# Side-chain changes in a minibinder against DNA protection during starvation protein 2

Target sequence: MKTNIGLKDDVRQQITDKLAKLLADEFVLYTKTRNAHYNVEGIDFHSMHLFFQSQYEAIIVDVDAIAERIRHLGHYAPSSLKEYLALTQLSESRDNQGNDSASWIKDLCKDHEAIIIYLRENIDAIDDMHDQGTADFLTGLLEKHEEAAWMLRAHIK

Starting binder sequence: SDDEDERERQIRFLKYFLAWLKRQAREARRKIDDDPGDDAARAYYRRLLEQIAAVRAMLAELQ

The predicted pose of the binder on its target:
Amino acid sequence: MKTNIGLKDDVRQQITDKLAKLLADEFVLYTKTRNAHYNVEGIDFHSMHLFFQSQYEAIIVDVDAIAERIRHLGHYAPSSLKEYLALTQLSESRDNQGNDSASWIKDLCKDHEAIIIYLRENIDAIDDMHDQGTADFLTGLLEKHEEAAWMLRAHIK
Amino acid sequence: SDDEDERERQIRFLKYFLAWLKRQAREARRKIDDDPGDDAARAYYRRLLEQIAAVRAMLAELQ
Repeated sequence: MKTNIGLKDDVRQQITDKLAKLLADEFVLYTKTRNAHYNVEGIDFHSMHLFFQSQYEAIIVDVDAIAERIRHLGHYAPSSLKEYLALTQLSESRDNQGNDSASWIKDLCKDHEAIIIYLRENIDAIDDMHDQGTADFLTGLLEKHEEAAWMLRAHIK
Repeated sequence: SDDEDERERQIRFLKYFLAWLKRQAREARRKIDDDPGDDAARAYYRRLLEQIAAVRAMLAELQ
């Protein structure tokens, strides 16, 4: 049955394209946060091991939610690692070579900030396309990422 | 002392982390209340409660 929710086909496709890039970013961030969880070293290992785990467990909830939103718009969500790597703005390369918590935190904070900027740019655009539901959904994600970035910055101060 | 400063830094971070976990748990609880059949939200909520308990234990050992 064709999707008929008061948005034209080309509008739903444009919104889906924006969400697909976000989904790729979130999945790559999830993977990078798992990497930090697996490989962190130092005197603060126990707390940081748990912290990075809590972070990627929160991110995967958001990954699922974004994919479901794409499905609600009547499109299939991208679901392969190849697609994610082609779409993401994030780099898997590390600027910092160390396995101490600060090195991991600096890399992850930059990724959260990149996603924050992307979200901020697209919330107004999607609202202007009259998809208030997606704009509201993204506003919630924006708050989550701003809080995560703040908490990461607080650890190294 | 450097050791006292590091202990205080760890306590401060763990308090922030605990506060964040509590906010996530409240959000997950609201999702369960809005859709009682959401098993994924229920599972995540249980994980958050486990993480809260772990952070509280870490704080107790440092304080």

All structures and changes in binding described here are predicted by calculation, not measured.

## The contact faces of the two binder helices

Round 1 introduces F13Y+Y16R+L21I+Y44F, which ranks far worse than the starting design. On binder helix 1, F13 originally rests against target M48, F51, M151 and H155, Y16 lies on target W150 and A154, and L21 grazes target S54. On helix 2, Y44 meets target E57, A58 and V61. The variant cannot be placed reliably, so its contacts are unknown. A new hydroxyl at 13 and a charge at 16 may suit their largely nonpolar surroundings poorly, but no single change can be blamed. The starting sequence remains the working design.

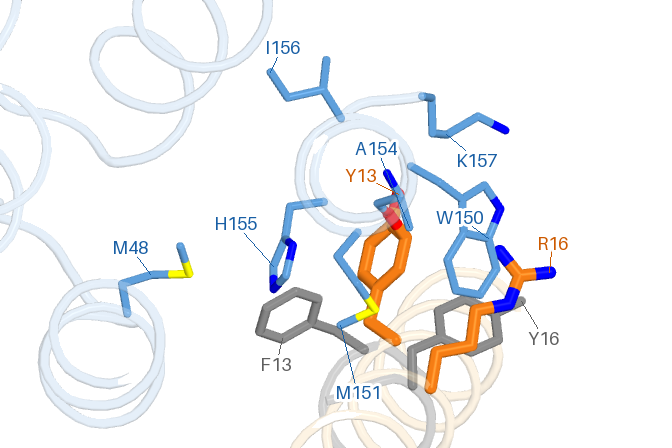
F13Y and Y16R near target M48, W150, M151, A154 and H155, with old side chains in gray, new ones in orange and target residues in blue. These views use one predicted model apiece and draw its polar contacts as dashes; some don't hold up in repeat predictions, and the text doesn't count them.

In round 2, S1G+V55A ranks about level with the working design and is not kept. Binder position 1 has no lasting contact with the target as serine or glycine, and position 55 only brushes target L50 as valine or alanine. Elsewhere, binder L14 gains packing with target S47, while binder E6 approaches the like-charged target D44. The extra methyl groups of V55 appear dispensable.

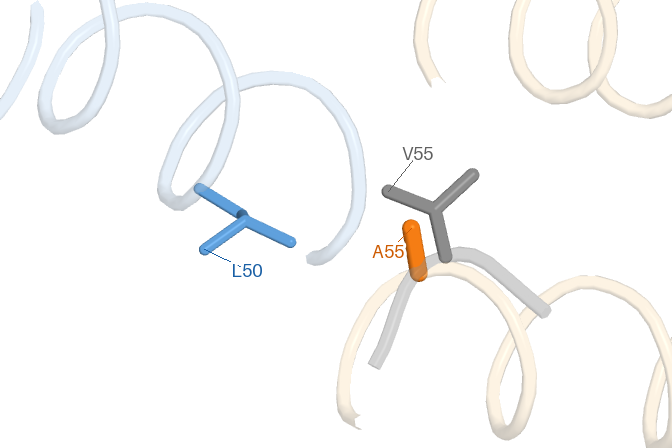
V55A beside target L50.

Round 3 tests E6V+Y44M, which is predicted to weaken binding and is discarded. Valine gives up the faint contact of binder E6 with target I43, and methionine keeps none of the packing of Y44 against target E57, A58 and V61. Binder R9 also loses its hydrogen bond to the backbone of target H155, and binder Q51 leaves target S54, although binder R47 gains packing with target E57. A flexible chain may be a poor substitute for the broad ring at 44, but its effect is not separated from that of E6V.

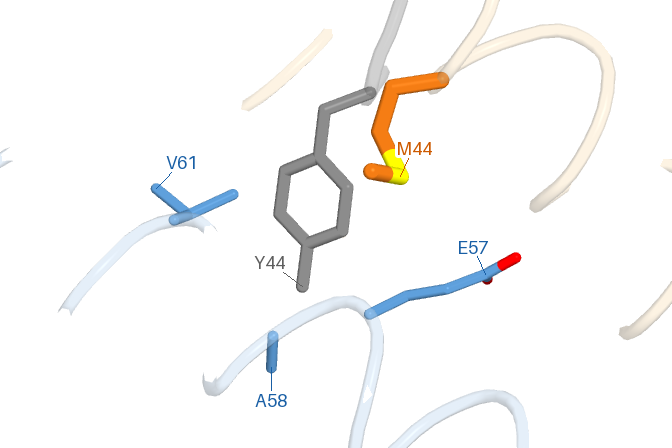
Y44M with target E57, A58 and V61.

D2M, in round 4, leaves predicted binding essentially unchanged and is not adopted. The position lies at the start of binder helix 1, where neither aspartate nor methionine engages the target consistently, which probably explains why removing the charge matters so little.

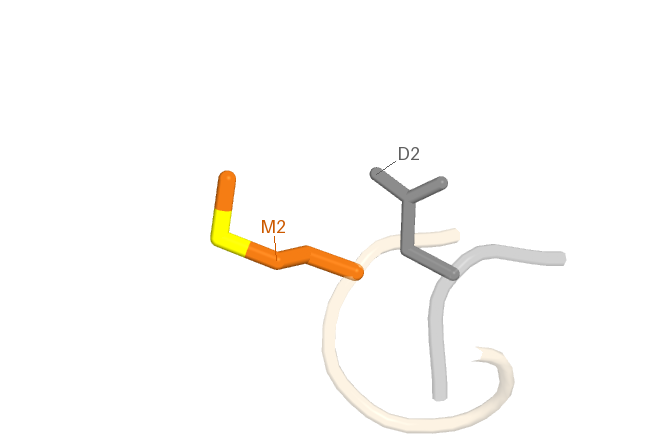
D2M, with no target residue near enough to be drawn.

## Helix 1 and the surface around target F51 and W150

Round 5 makes the single change F13S, which is strongly disfavored by the calculation and is rejected. Phenylalanine sits among target M48, F51, M151 and H155, whereas the serine variant has no dependable bound arrangement. The loss belongs to position 13 alone. A small polar side chain presumably cannot cover the methionine and aromatic surfaces that the phenyl ring buries.

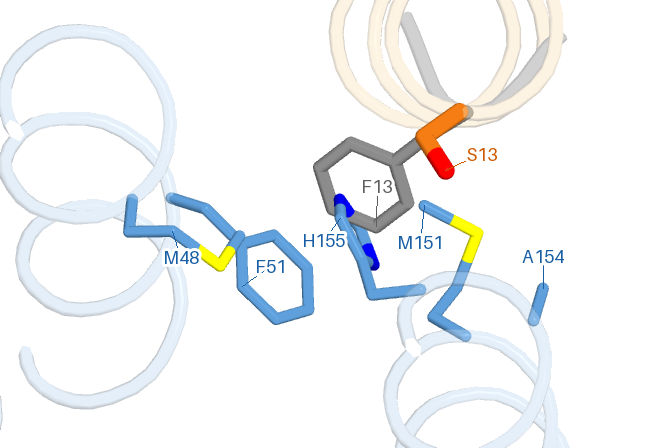
F13S among target M48, F51, M151, A154 and H155.

In round 6, Y16L+A43N ranks better and becomes the working design. Binder Y16 lies against target W150 and A154, and leucine retains only the contact with W150. Position 43, on helix 2, stays clear of the target before and after. Binder E6 now settles against target I43, close to the like charge of D44. A compact aliphatic group may fit the tryptophan better than a phenol does, but the contacts do not clearly explain the gain, and neither change is tested alone.

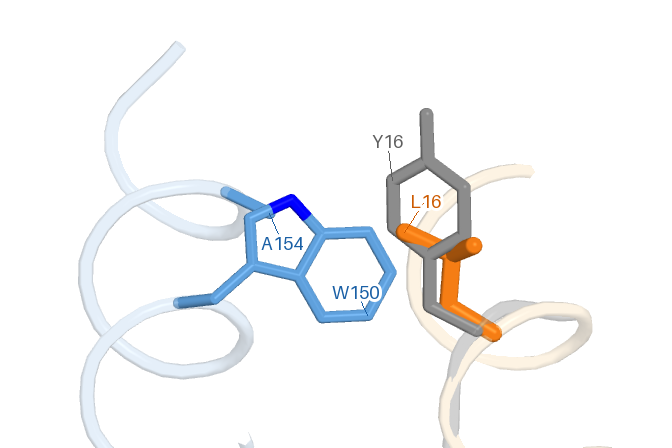
Y16L beside target W150 and A154.

Round 7 combines E6K+R9N+F17Y+R23M and is predicted to weaken binding greatly. Binder Y17 preserves the packing of F17 with target L50, F51, S54 and M151, adding hydrogen bonds to S54 and to the backbone of L50 and F51. However, M23 cannot maintain the salt bridge of R23 with target E147. K6 leaves target I43 and forms no steady pair with D44 despite its opposite charge. N9 loses the marginal contacts of R9 with target H155 and K157, and binder Q10 comes away from target D44. The lost salt bridge and the cost of burying a hydroxyl are both plausible causes, and the added hydrogen bonds do not rescue the set, which is dropped.

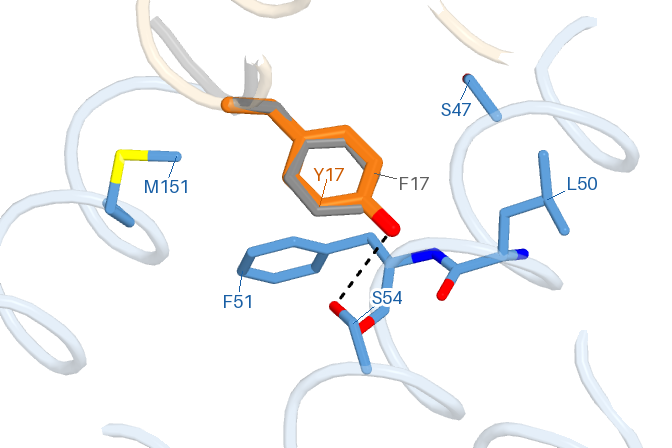
F17Y with target S47, L50, F51, S54 and M151.

L14K+E27Y, in round 8, is far inferior by the score and is also dropped. Binder L14 lies against target S47, which lysine scarcely reaches. Binder E27 forms a salt bridge with target K144, which tyrosine reduces to a glancing contact. Binder E6 and Q10 also disengage from the target loop at I43 and D44. A charge in place of leucine may unsettle this end of helix 1, although the lost ion pair could contribute as well.

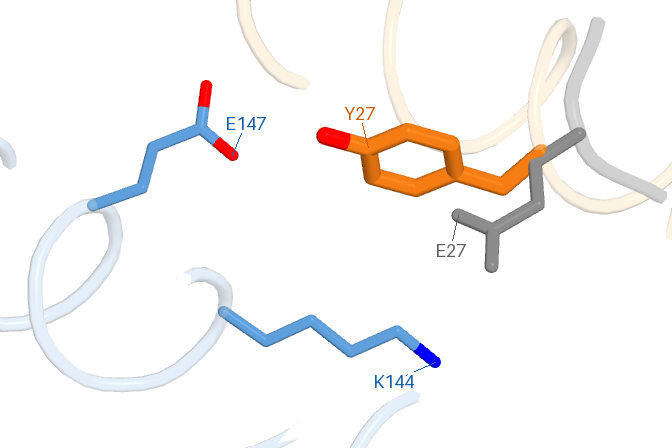
E27Y near target K144 and E147.

Round 9 makes the single change F17L, which is favored by the calculation and is carried forward. The binder phenylalanine spans target L50, F51, S54 and M151, while leucine meets only F51. Binder R47 gains packing with target E57, but the salt bridge from binder E27 to target K144 and the hydrogen bond from binder Q51 to target E57 disappear. These contacts do not account for the improvement. One possibility is that the smaller hydrophobic side chain lets the helix seat with less crowding.

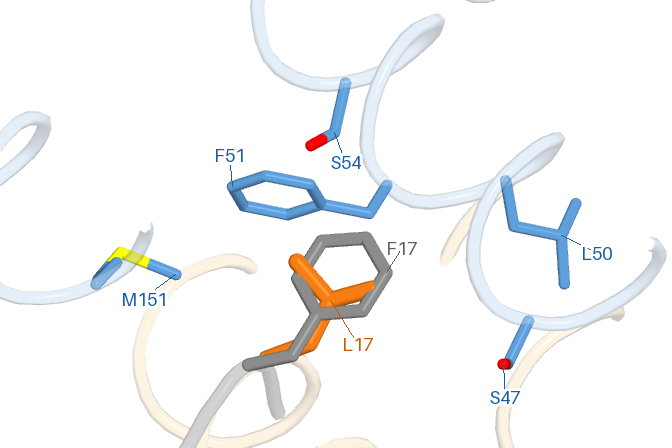
F17L with target S47, L50, F51, S54 and M151.

## The polar margins and outlying positions

In round 10, D2M+R9K+R47S+V55A is predicted to strengthen binding, and all four changes enter the working design. Binder R9 at this stage forms a salt bridge with target D44 and hydrogen bonds to the side chain and backbone of target H155. Lysine keeps the backbone bond and lies against H155, giving up the other interactions. On helix 2, binder S47 replaces the arginine's packing and salt bridge with a hydrogen bond to the same partner, target E57. M2 remains out of contact, and A55 only skims target L50.

Elsewhere, binder L17 and Q51 gain packing with target L50, Q51 also reaches target Q53, and binder Y44 leaves target A58. Because D2M and V55A appear in earlier neutral variants, the shorter side chains at 9 and 47 are the likelier source of the gain, perhaps by allowing a closer approach. Neither is isolated.

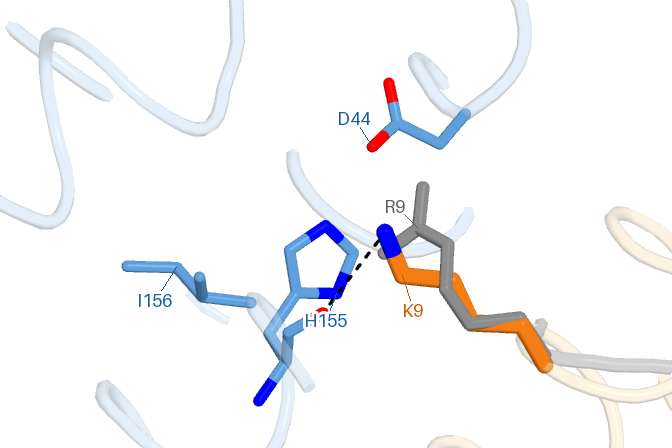
R9K near target D44, H155 and I156.

Round 11, D5E+A19G, is neither favored nor disfavored to any clear degree, and the working design stands. Both positions lie on binder helix 1 and have no persistent target contact in either form. Glutamate conserves the charge at 5, and any cost of glycine to helix stability is not evident in the ranking.

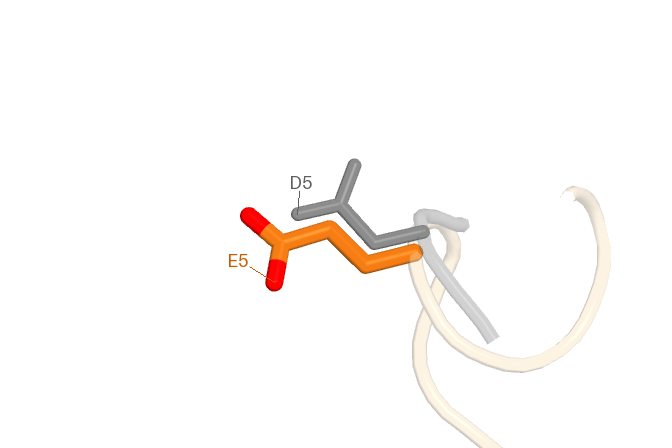
D5E, with no target residue close enough to be shown.

## Helix 1 between target D44 and H155

Round 12 introduces E6F+Q10N+L16E+L21K, which ranks far worse and is set aside. In the working design, binder E6 and Q10 lean on target I43 and D44, respectively, L16 covers target W150 and M151, and L21 lightly touches target S54. The model finds no trustworthy placement for the variant. A carboxylate against tryptophan and methionine is a plausible liability, and lysine at 21 might disturb the binder's own packing, but the individual effects are unresolved.

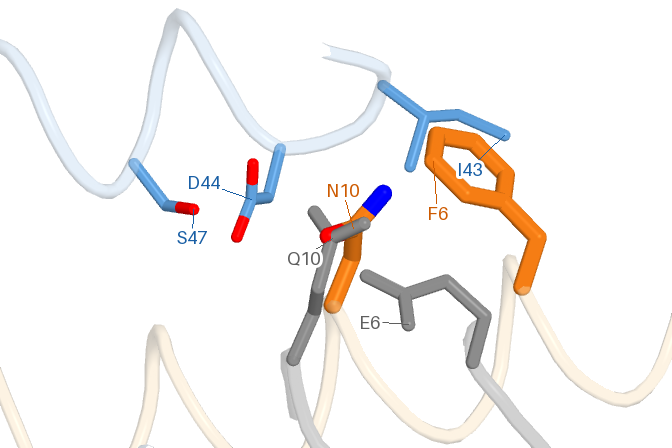
E6F and Q10N near target I43, D44 and S47.

With L14V, in round 13, the design is about equal by the score, and leucine is retained. The shorter valine reduces the packing of binder position 14 with target S47 to a slight touch. Close contact here therefore seems unnecessary, which suggests that the decline in round 8 involves more than loosening it.

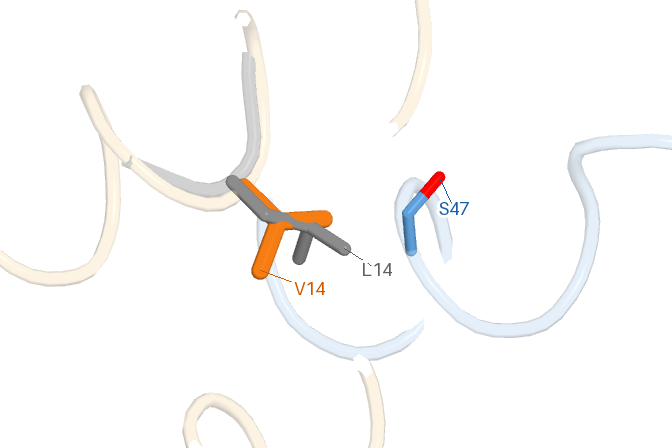
L14V beside target S47.

In round 14, the calculation strongly disfavors Q10N+L14N+L16V+R23Y, and none of the changes is kept. Each replaced binder residue has a target partner: Q10 meets D44, L14 meets S47, L16 lies on W150 and M151, and R23 pairs with E147. No reliable complex emerges afterward. Tyrosine cannot supply the salt bridge, and asparagine and valine are shorter and less helix-forming than the residues they replace, so the penalties may accumulate along helix 1.

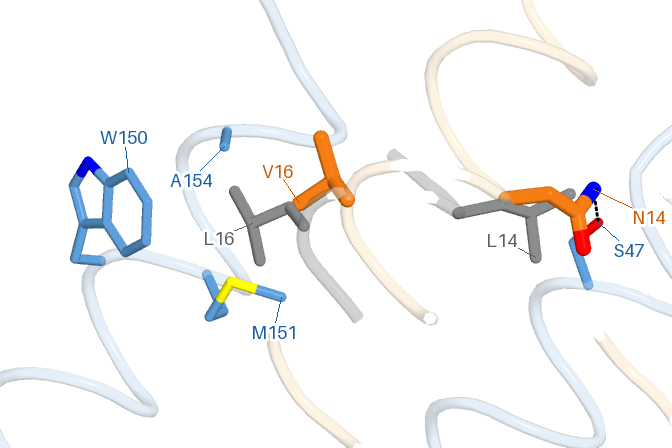
L16V and L14N with target S47, W150, M151 and A154.

Round 15 tests Q10E+A40V, which ranks about the same and is not adopted. Binder E10 keeps the glutamine's packing with target D44 and adds a hydrogen bond to target S47, but places a negative charge beside that aspartate. On helix 2, V40 just reaches target V61 and D64, where alanine has no steady contact. Binder Y44 regains target A58, and binder E6 no longer crowds target D44. Against this, binder K9 loses its hold on target H155, and binder K31 nears the like-charged target K144. The gains and losses may roughly cancel.

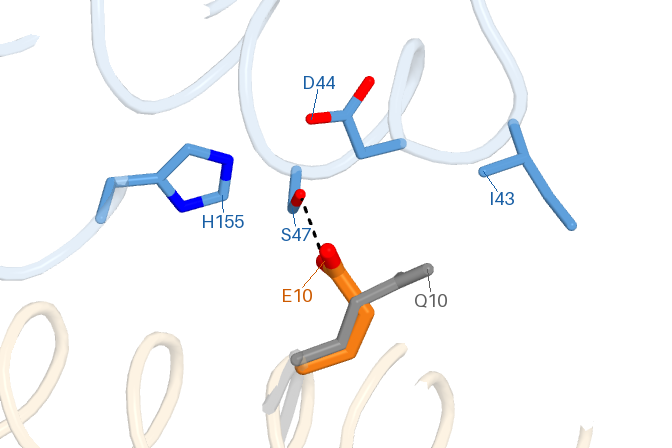
Q10E near target I43, D44, S47 and H155.

Round 16 makes the single change F13L, which is predicted to weaken binding greatly and is rejected. Binder F13 is seated against target F51 and H155, whereas leucine only grazes target D44, S47 and H155. The neighboring contacts shift: binder L16 gains target A154 and H155, and binder L17 gains target S47, while binder E6 leaves the target loop and K9 loses its backbone hydrogen bond to target H155. Together with F13S, this suggests that position 13 needs the size and flat shape of the ring, and that hydrophobicity alone is insufficient.

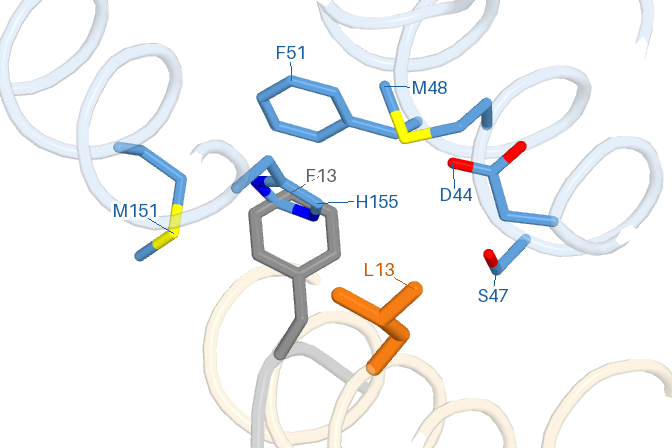
F13L among target D44, S47, M48, F51, M151 and H155.

## The interface as a whole

The best design is the working design from round 10, carrying D2M+R9K+Y16L+F17L+A43N+R47S+V55A. It ranks far better than the start, and its interface is predicted with confidence.

Final binder sequence: SMDEDEREKQIRFLKLLLAWLKRQAREARRKIDDDPGDDAARNYYRSLLEQIAAARAMLAELQ

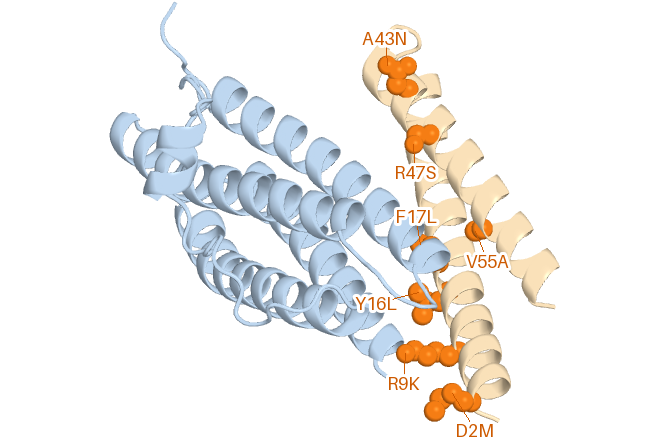
The final complex, with the target in pale blue, the binder in pale orange and side chains that differ from the start as orange spheres.

The predictions favor a hydrophobic face on binder helix 1, with side chains sized for each site. The clearest requirement is phenylalanine at 13, against target F51 and H155. Leucine is preferred to phenylalanine at 17, over target L50 and F51. Leucine also suits 16, over target W150 and M151, although that evidence comes from a paired change. Binder W20 spans target S54, A58, E147 and M151 and hydrogen bonds to E147, but is never varied.

Around this core, the favored design places binder K9 at target H155 and R23 in a salt bridge with target E147. On helix 2, Y44 covers target E57 and V61, the neutral polar binder residues S47 and Q51 hydrogen bond to target E57, and the untested A54 and M58 rest on target L50. Binder positions 1, 2, 5, 19 and 55 appear tolerant of the changes tried.

The calculations argue most directly against serine or leucine at 13. Less certainly, since the changes come in combinations, they disfavor charged residues at 14, 16 and 21, tyrosine at 13 or 17, and removal of R23 or the ring at 44. Overall, they appear to reward a well-fitted nonpolar core more than additional hydrogen bonds or salt bridges.